How does a small helical protein recognize a surface where aromatic rings and aliphatic side chains lie among charges of both signs? Covering nonpolar groups is favorable, but taking water away from their charged neighbors has a cost. That is the problem posed by this site on an MmcQ/YjbR family DNA-binding protein from Acidobacteriota. All structures and binding effects here are computed, not measured.

Target: MDLDAIRAFCLSFPRATENLRWGEELCFKVGGKLFAVVGLGSVPQRITFKCSPETFAELTEREGIAPAAYAGRYKWATLEDLDVLSDAKLREAISNSYRMVAAKAKPANRRAKSRKQRPRTAKWTPVI

Starting minibinder: NNISMDPEEIIEEAIDDYEEAEDKEDFYVLLSIVYQRMLKKIDKEVLEELMKKVMKAIEELEQ

Backbone model:
Amino acid sequence: MDLDAIRAFCLSFPRATENLRWGEELCFKVGGKLFAVVGLGSVPQRITFKCSPETFAELTEREGIAPAAYAGRYKWATLEDLDVLSDAKLREAISNSYRMVAAKAKPANRRAKSRKQRPRTAKWTPVI
Amino acid sequence: NNISMDPEEIIEEAIDDYEEAEDKEDFYVLLSIVYQRMLKKIDKEVLEELMKKVMKAIEELEQ
């Protein structure tokens, strides 16, 4: 898959967002939590995503796939090139990462927000 | 040149990333990616010394 295809696929998931961090890291999040990151500052470009323990063990044995430094204990793997996996395998890996992360990032239910909470911007909360 | 990297800016970005992350897993994922990027740009010995300072600063926030 190329970068544009990966971006489109990641953003197709419910509530998925994209932002650029550290100038060169394209982050895909759900509920404020990462599920995939593309390193734009490398040639070839890299992708990092969360794995199940079983998938992590399988993928990190392959040439061009390694545990993410500092994050291997959380079962994040890095592909050294976007083409290390077939398109079908990469889509499956990203989907599984999304599902695992989304389950932990579930939004508060609608009942918990009934009090019209708007605290994130300064416009409706006057500052003294 | 990579030798002009400002350690204080790197530490400040790491603190911001840690504070913005809802759990520390996300912080370590971003740290991993930044580490890999820097490993290609500066000496590994210099990078490891910087990473020690970053980890110390984060540990102090966790306490």

The 63-residue binder has three helices and meets the target mainly through helix 2. Each step edits the best design so far, and its edits carry forward only if computed binding improves.

Step 1 makes E22D in the loop after helix 1, where the glutamate has no steady target contact. Computed binding is about the same. The aspartate pairs with target K106, but an exposed salt bridge may be worth little in water.

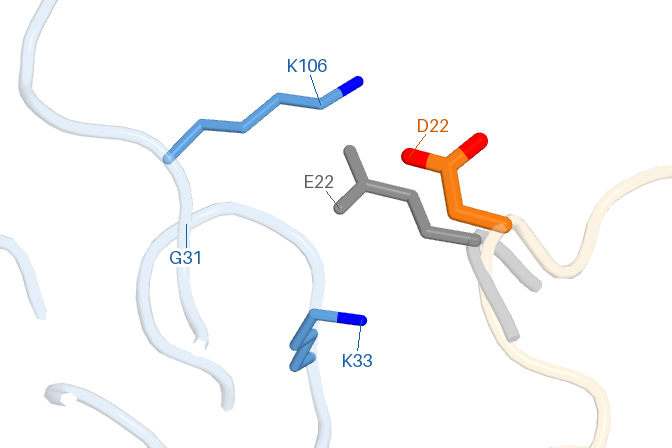
E22D near target G31, K33 and K106, with the old side chain gray, the new one orange and target residues blue. Here and below, any dashes link polar atoms that lie close in one sampled model; some don't hold up in repeat predictions, and the text doesn't count them.

Step 2 combines A14I, E25L and K40S. Binder A14 grazes target W22, and K40 lies near the like charge of target R46. Binder E25, on helix 2, pairs with target K50, packs against Y74 and hydrogen-bonds to W76. Computed binding goes down, and no reliable pose emerges. Leucine cannot make the glutamate's polar bonds, a plausible but unisolated cause.

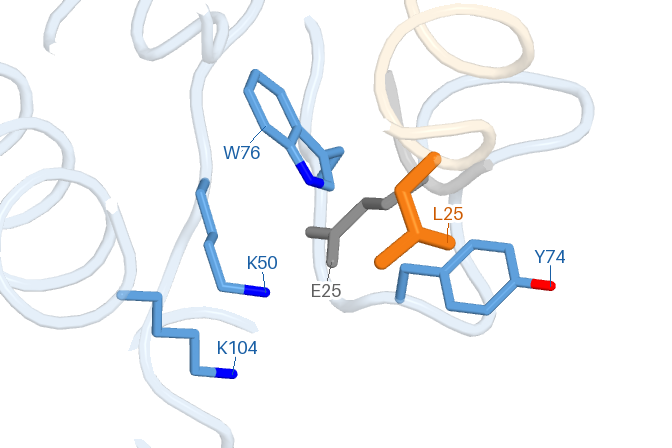
E25L beside target K50, Y74 and W76.

Step 3 tries K41R on helix 2, where the lysine pairs with target E24. Predicted binding holds level. Arginine keeps that bridge and adds a hydrogen bond to the backbone of target G41, so either cation seems to serve.

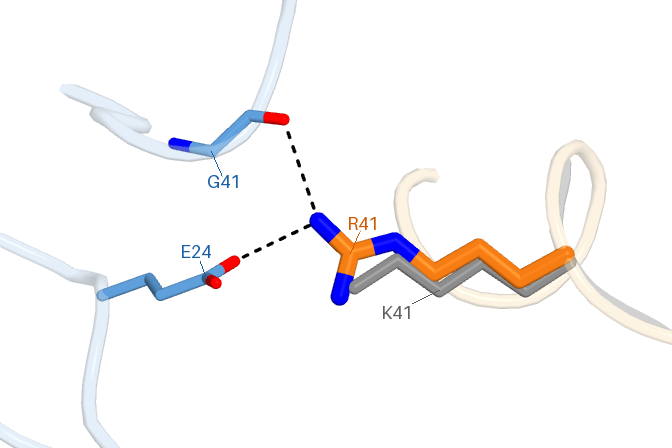
K41R with target E24 and G41.

Step 4 makes E13V on helix 1, replacing a glutamate that rests against target W22. The prediction hardly moves. Valine touches the same ring, now joined by binder L30, without evident benefit.

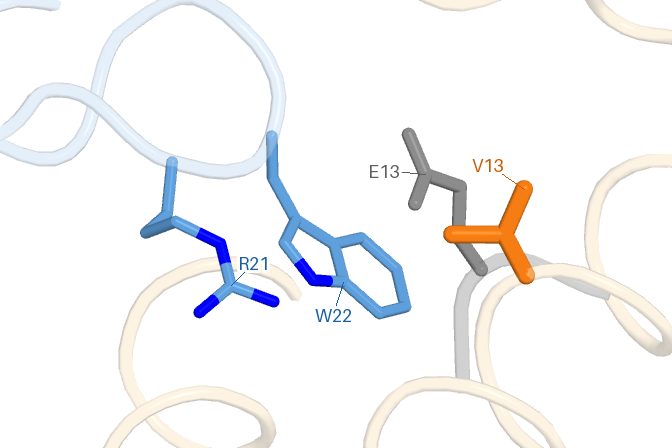
E13V near target R21 and W22.

Step 5, K40W, removes the helix 2 lysine near target R46. Computed binding is essentially unchanged. Tryptophan meets target V43, while binder D17 loses its hold on target R21 and W22, so gains and losses may cancel.

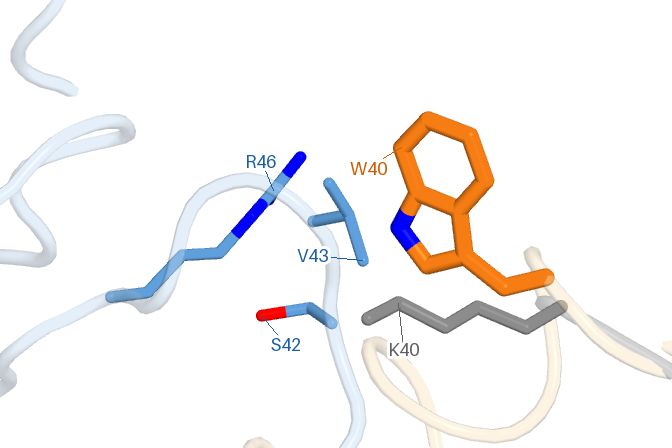
K40W with target S42, V43 and R46, the old binder overlaid on the new pose.

Step 6 returns to the glutamate against target W22 with E13M. This design is predicted to bind more tightly, and the edit is kept. The pose shifts: methionine reaches target K123 and W124, and binder L30 meets target R21 and W22. Since valine did not help, length and flexibility may matter more than removing the charge.

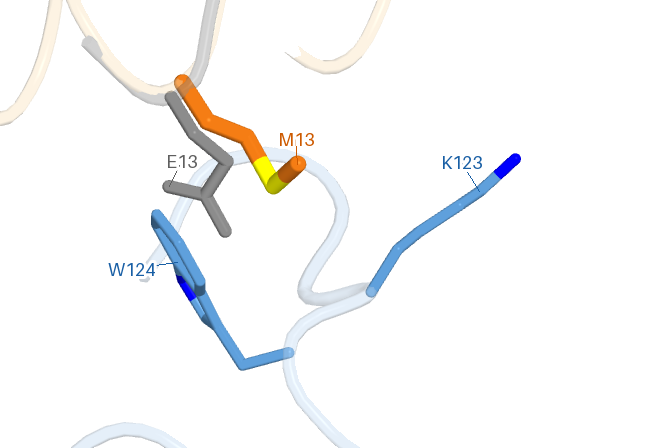
E13M with target K123 and W124, the old binder overlaid on the new pose.

Step 7 makes D17A on helix 1, where the aspartate pairs with target R21 and touches W124. Computed binding goes up, so alanine stays. In another shift, binder A17 and M13 settle against target W22, while binder I11 and I15 meet target W124. A small nonpolar group probably lets the helix fit around W22 well enough to outweigh the lost bridge.

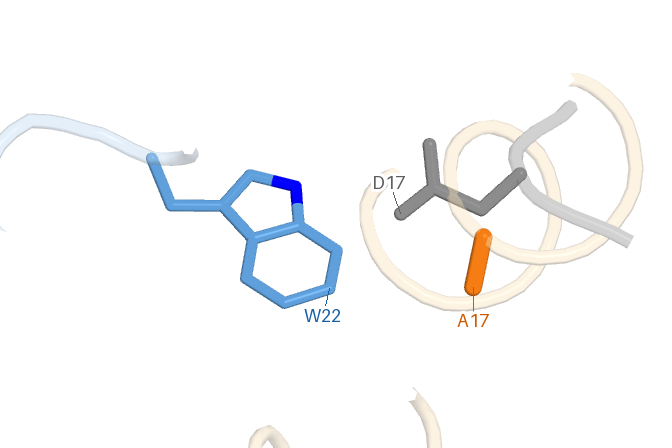
D17A beside target W22, the old binder overlaid on the new pose.

Step 8 joins L30Y on helix 2 with M55I and E62N on helix 3. Binder L30 touches target W22 and L34, M55 touches target Y70, and E62 has no steady partner. Tighter binding is predicted, and all three carry forward. As the pose adjusts, tyrosine keeps leucine's contacts, adds target R21 and hydrogen-bonds to target K29. Binder I55 stays on Y70, and N62 reaches target W124. A ring with a polar tip seems suited to this mixed patch, though the credit cannot be divided.

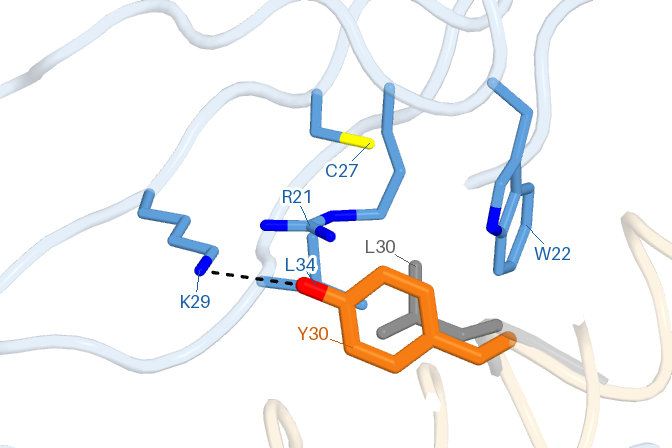
L30Y among target R21, W22, K29 and L34.

Step 9 tries Y18M, E22Y and K24E around the binder's first loop. Y18 contacts target R120 and W124, E22 now touches target G32 and K33, and K24 lies against target W124 near R73. Computed binding stays about where it was. Methionine loses the backbone bond to R120, tyrosine adds target K106, and glutamate reaches target P126 and V127, apparently an even trade.

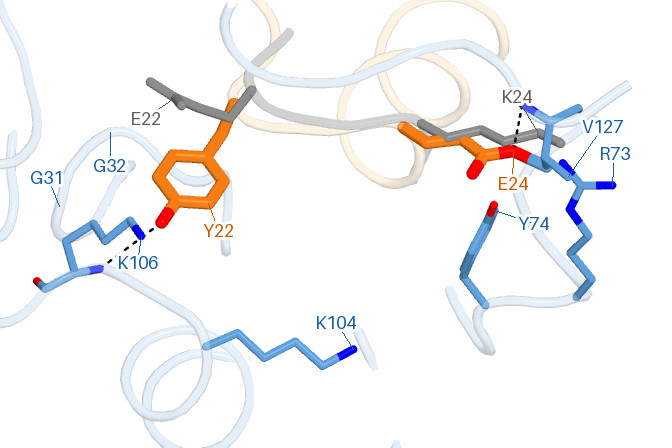
E22Y and K24E with target G32, R73, K106 and V127.

Step 10 edits helix 2 with L31M, I33R and R37Q. L31 grazes target Y70, I33 touches target W22, E25 and V37, and R37 bonds to target E24 and the W22 backbone. Computed binding rises, making this the best design so far. The new arginine pairs with target E25 and hydrogen-bonds to T48, glutamine hydrogen-bonds to both of R37's partners, and methionine still only grazes Y70. Giving the target's acid a countercharge may help, but no edit is tested alone.

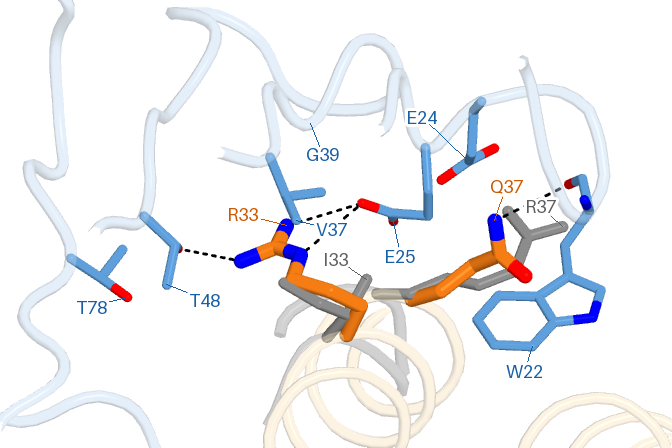
I33R and R37Q facing target W22, E24, E25, V37 and T48.

Step 11 combines I15K, D16E and D26N. On helix 1, I15 now has no steady contact, while D16 bonds to target R21 and W22. On helix 2, D26 pairs with target K33 and hydrogen-bonds to the L34 backbone. The variant is predicted to bind more weakly. Lysine finds no partner, and although the hydrogen bonds survive, both salt bridges disappear, which may explain the decline.

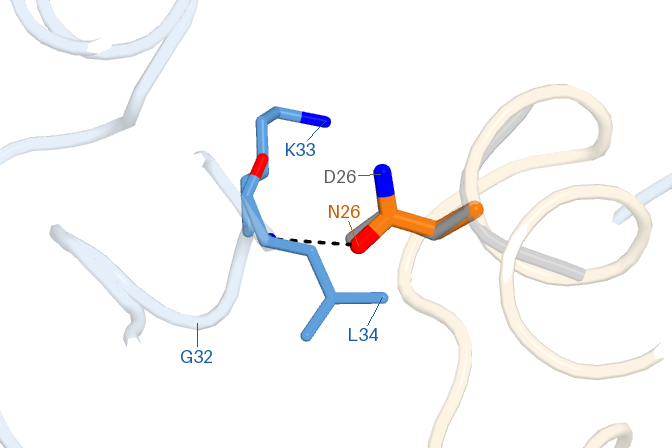
D26N beside target G32, K33 and L34.

Step 12 repeats D26N, at the partner of target K33, alongside F27W and E59I. Binder F27 touches target W124, and E59 brushes target P126. There is no clear change in computed binding. Asparagine again loses the bridge, while the other new residues spread over the target's C-terminal tail. Either that bridge is dispensable or the added packing compensates.

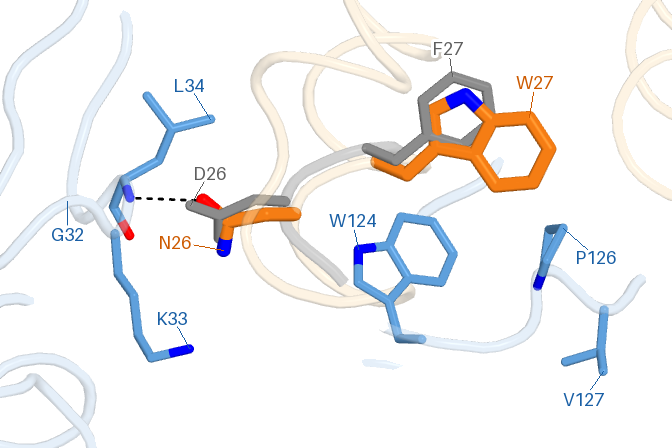
D26N and F27W with target K33, L34, W124 and P126.

Step 13 makes A21L, V34Y and I55V. Loop residue A21 grazes target K123, V34 on helix 2 rests against target W22, and I55 against target Y70. Computed binding falls sharply. The pose shifts, leucine has no steady partner, the other two make only glancing contact, and binder M13 and D16 lose W22. Tyrosine may be too bulky here, though its companions could contribute.

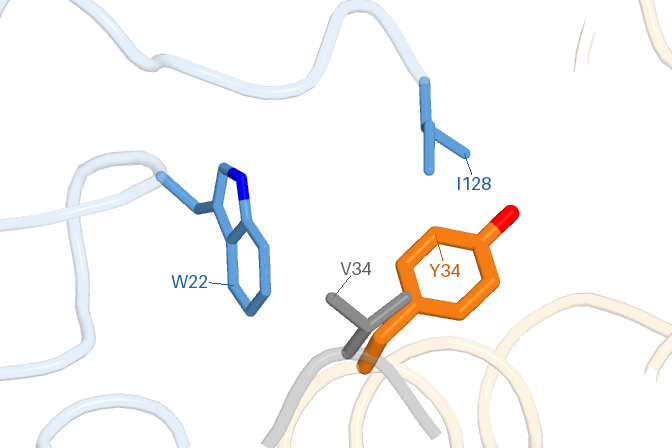
V34Y with target W22 and I128.

Step 14 tries K24E, R33A and V34I on helix 2. K24 touches target W124 and V127, R33 bonds to target E25 and T48, and V34 touches target W22. Predicted binding is much the same. Glutamate adds target P126 and a bond to the V127 backbone, isoleucine stays on W22, and alanine gives up arginine's polar bonds. Binder R33 therefore looks replaceable, at least in this company.

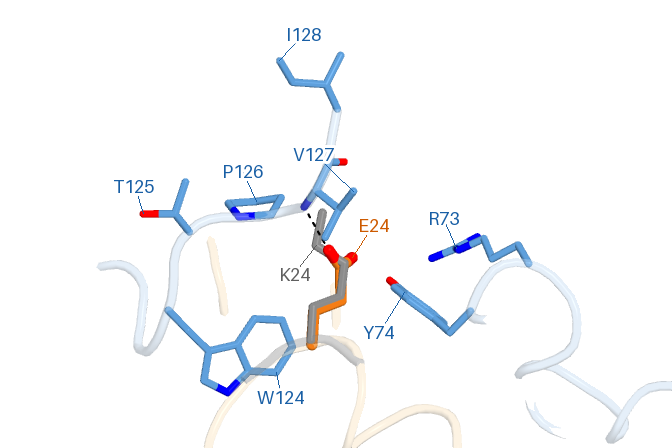
K24E near target W124, P126 and V127.

Step 15 brings Y18F, V29N and E48S, one per helix. Y18 contacts target K123 and W124, V29 sits against target L34 and W76, and E48 skims target Y70. Much weaker binding is predicted, with no dependable pose to inspect. Placing a polar amide on the nonpolar patch beneath V29 is a reasonable suspect, but remains unproven.

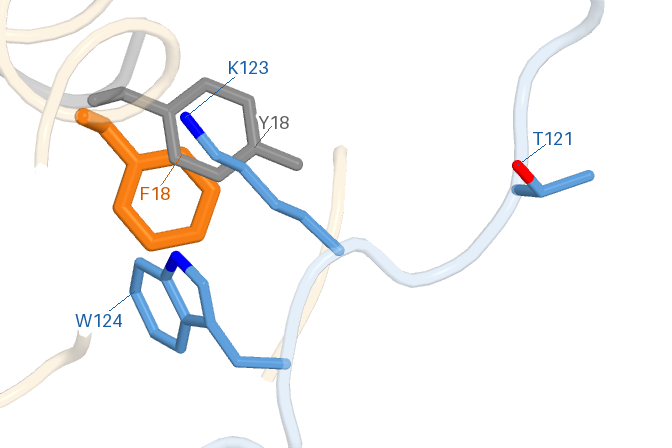
Y18F with target T121, K123 and W124, the variant overlaid on the earlier pose.

Step 16 makes E25M, F27L and K40R on helix 2. Binder E25 bonds to target K50 and W76, F27 touches target W124, and K40 now bonds to target E24 and G41. Computed binding drops steeply, and the binder cannot be placed with confidence. As in step 2, a nonpolar residue replaces binder E25, suggesting that its carboxylate matters, although both steps also alter K40.

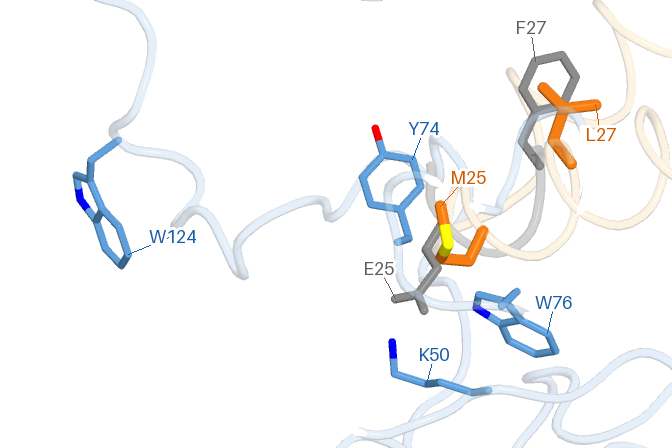
E25M and F27L with target K50, Y74, W76 and W124.

Step 17 combines A21E, D26E and Q36F. A21 grazes target K123, D26 pairs with target K33, and Q36 on helix 2 hydrogen-bonds to target R46. The result is predicted to bind far more weakly. In a shifted pose, binder E21 only brushes target R120, E26 lacks the bridge, and phenylalanine cannot replace the hydrogen bond. Binder D16 also loses target R21 and W22, so polar losses probably accumulate.

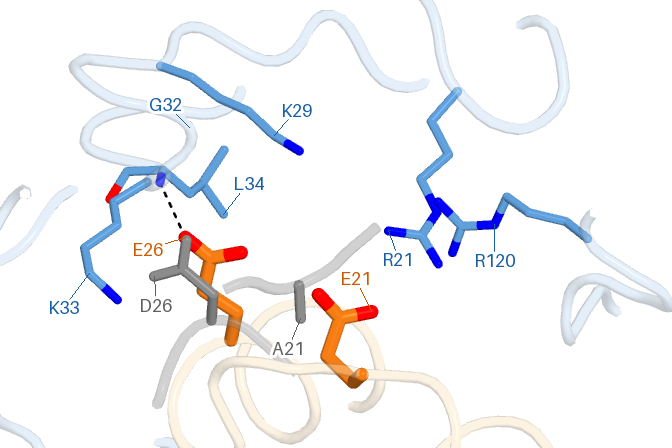
D26E and A21E with target R21, K33, L34 and R120.

Step 18 tries D16A, F27I and E48D. D16 bonds to target R21 and W22, F27 touches target W124, and E48 skims target Y70. Computed binding goes down a long way. The binder shifts, leaving positions 16 and 48 without steady contacts and isoleucine just brushing target K116. Losing D16's bonds, F27's ring or both is the likely cause.

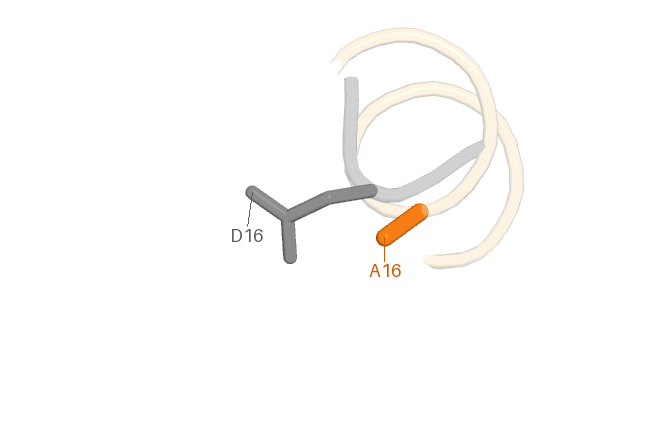
D16A, with the old binder overlaid on the new pose.

Step 19 makes A17I, enlarging the helix 1 alanine against target W22. Weaker binding is predicted. Isoleucine still touches the ring, but the pose moves, binder D16 loses target R21 and W22, and binder Y30 loses R21. The extra bulk probably displaces its neighbors.

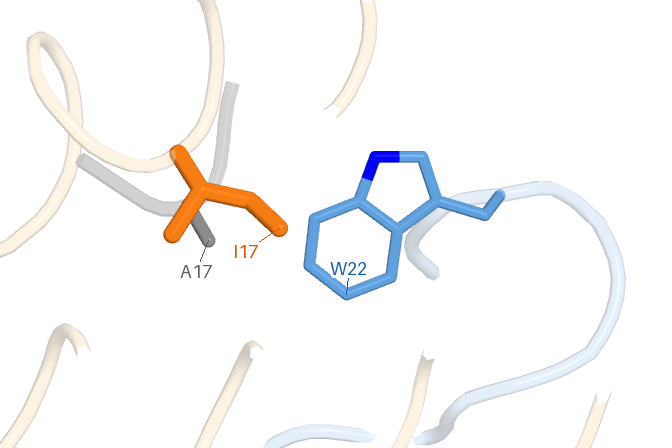
A17I beside target W22.

The best design overall comes from step 10 and carries E13M, D17A, L30Y, L31M, I33R, R37Q, M55I and E62N. It is predicted to bind far more tightly than the start, with a confidently modelled interface.

Final sequence: NNISMDPEEIIEMAIDAYEEAEDKEDFYVYMSRVYQQMLKKIDKEVLEELMKKVIKAIEELNQ

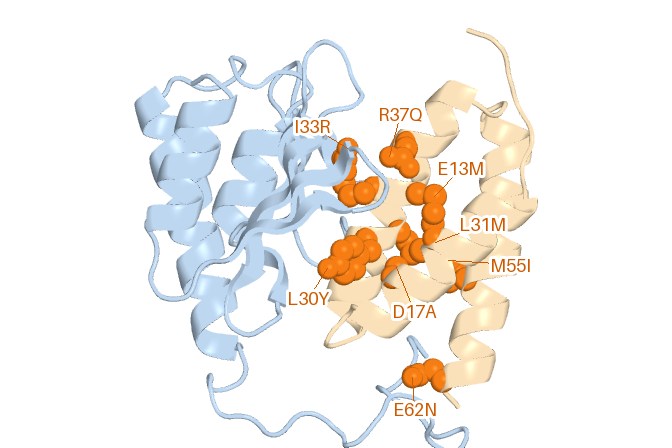
The final complex, with the target pale blue, the binder pale orange and side chains that differ from the start as orange spheres.

The predictions favor a binder that fits closely around target W22, with a flexible methionine at position 13, a small alanine at 17 and a modest aliphatic residue at 34. Single edits support the first two, while the remaining preferences rest largely on grouped edits and modelled contacts. On helix 2, they favor tyrosine at 30 reaching target K29, valine at 29 over target L34 and W76, and polar residues at 36 and 37 facing target R46 and E24. Arginine at 33 complements target E25 but appears optional. Binder Y18 and F27 cover target W124, while binder Y28, Y35, M51 and I55 surround target Y70.

Around this packing, the predictions favor acids: binder D16 for target R21 and W22, binder E25 for target K50 and W76, and, less certainly, binder D26 for target K33. They argue against bulk at 17, a large ring at 34 or 36, a polar group at 29, and nonpolar replacements for the acids at 16 and 25.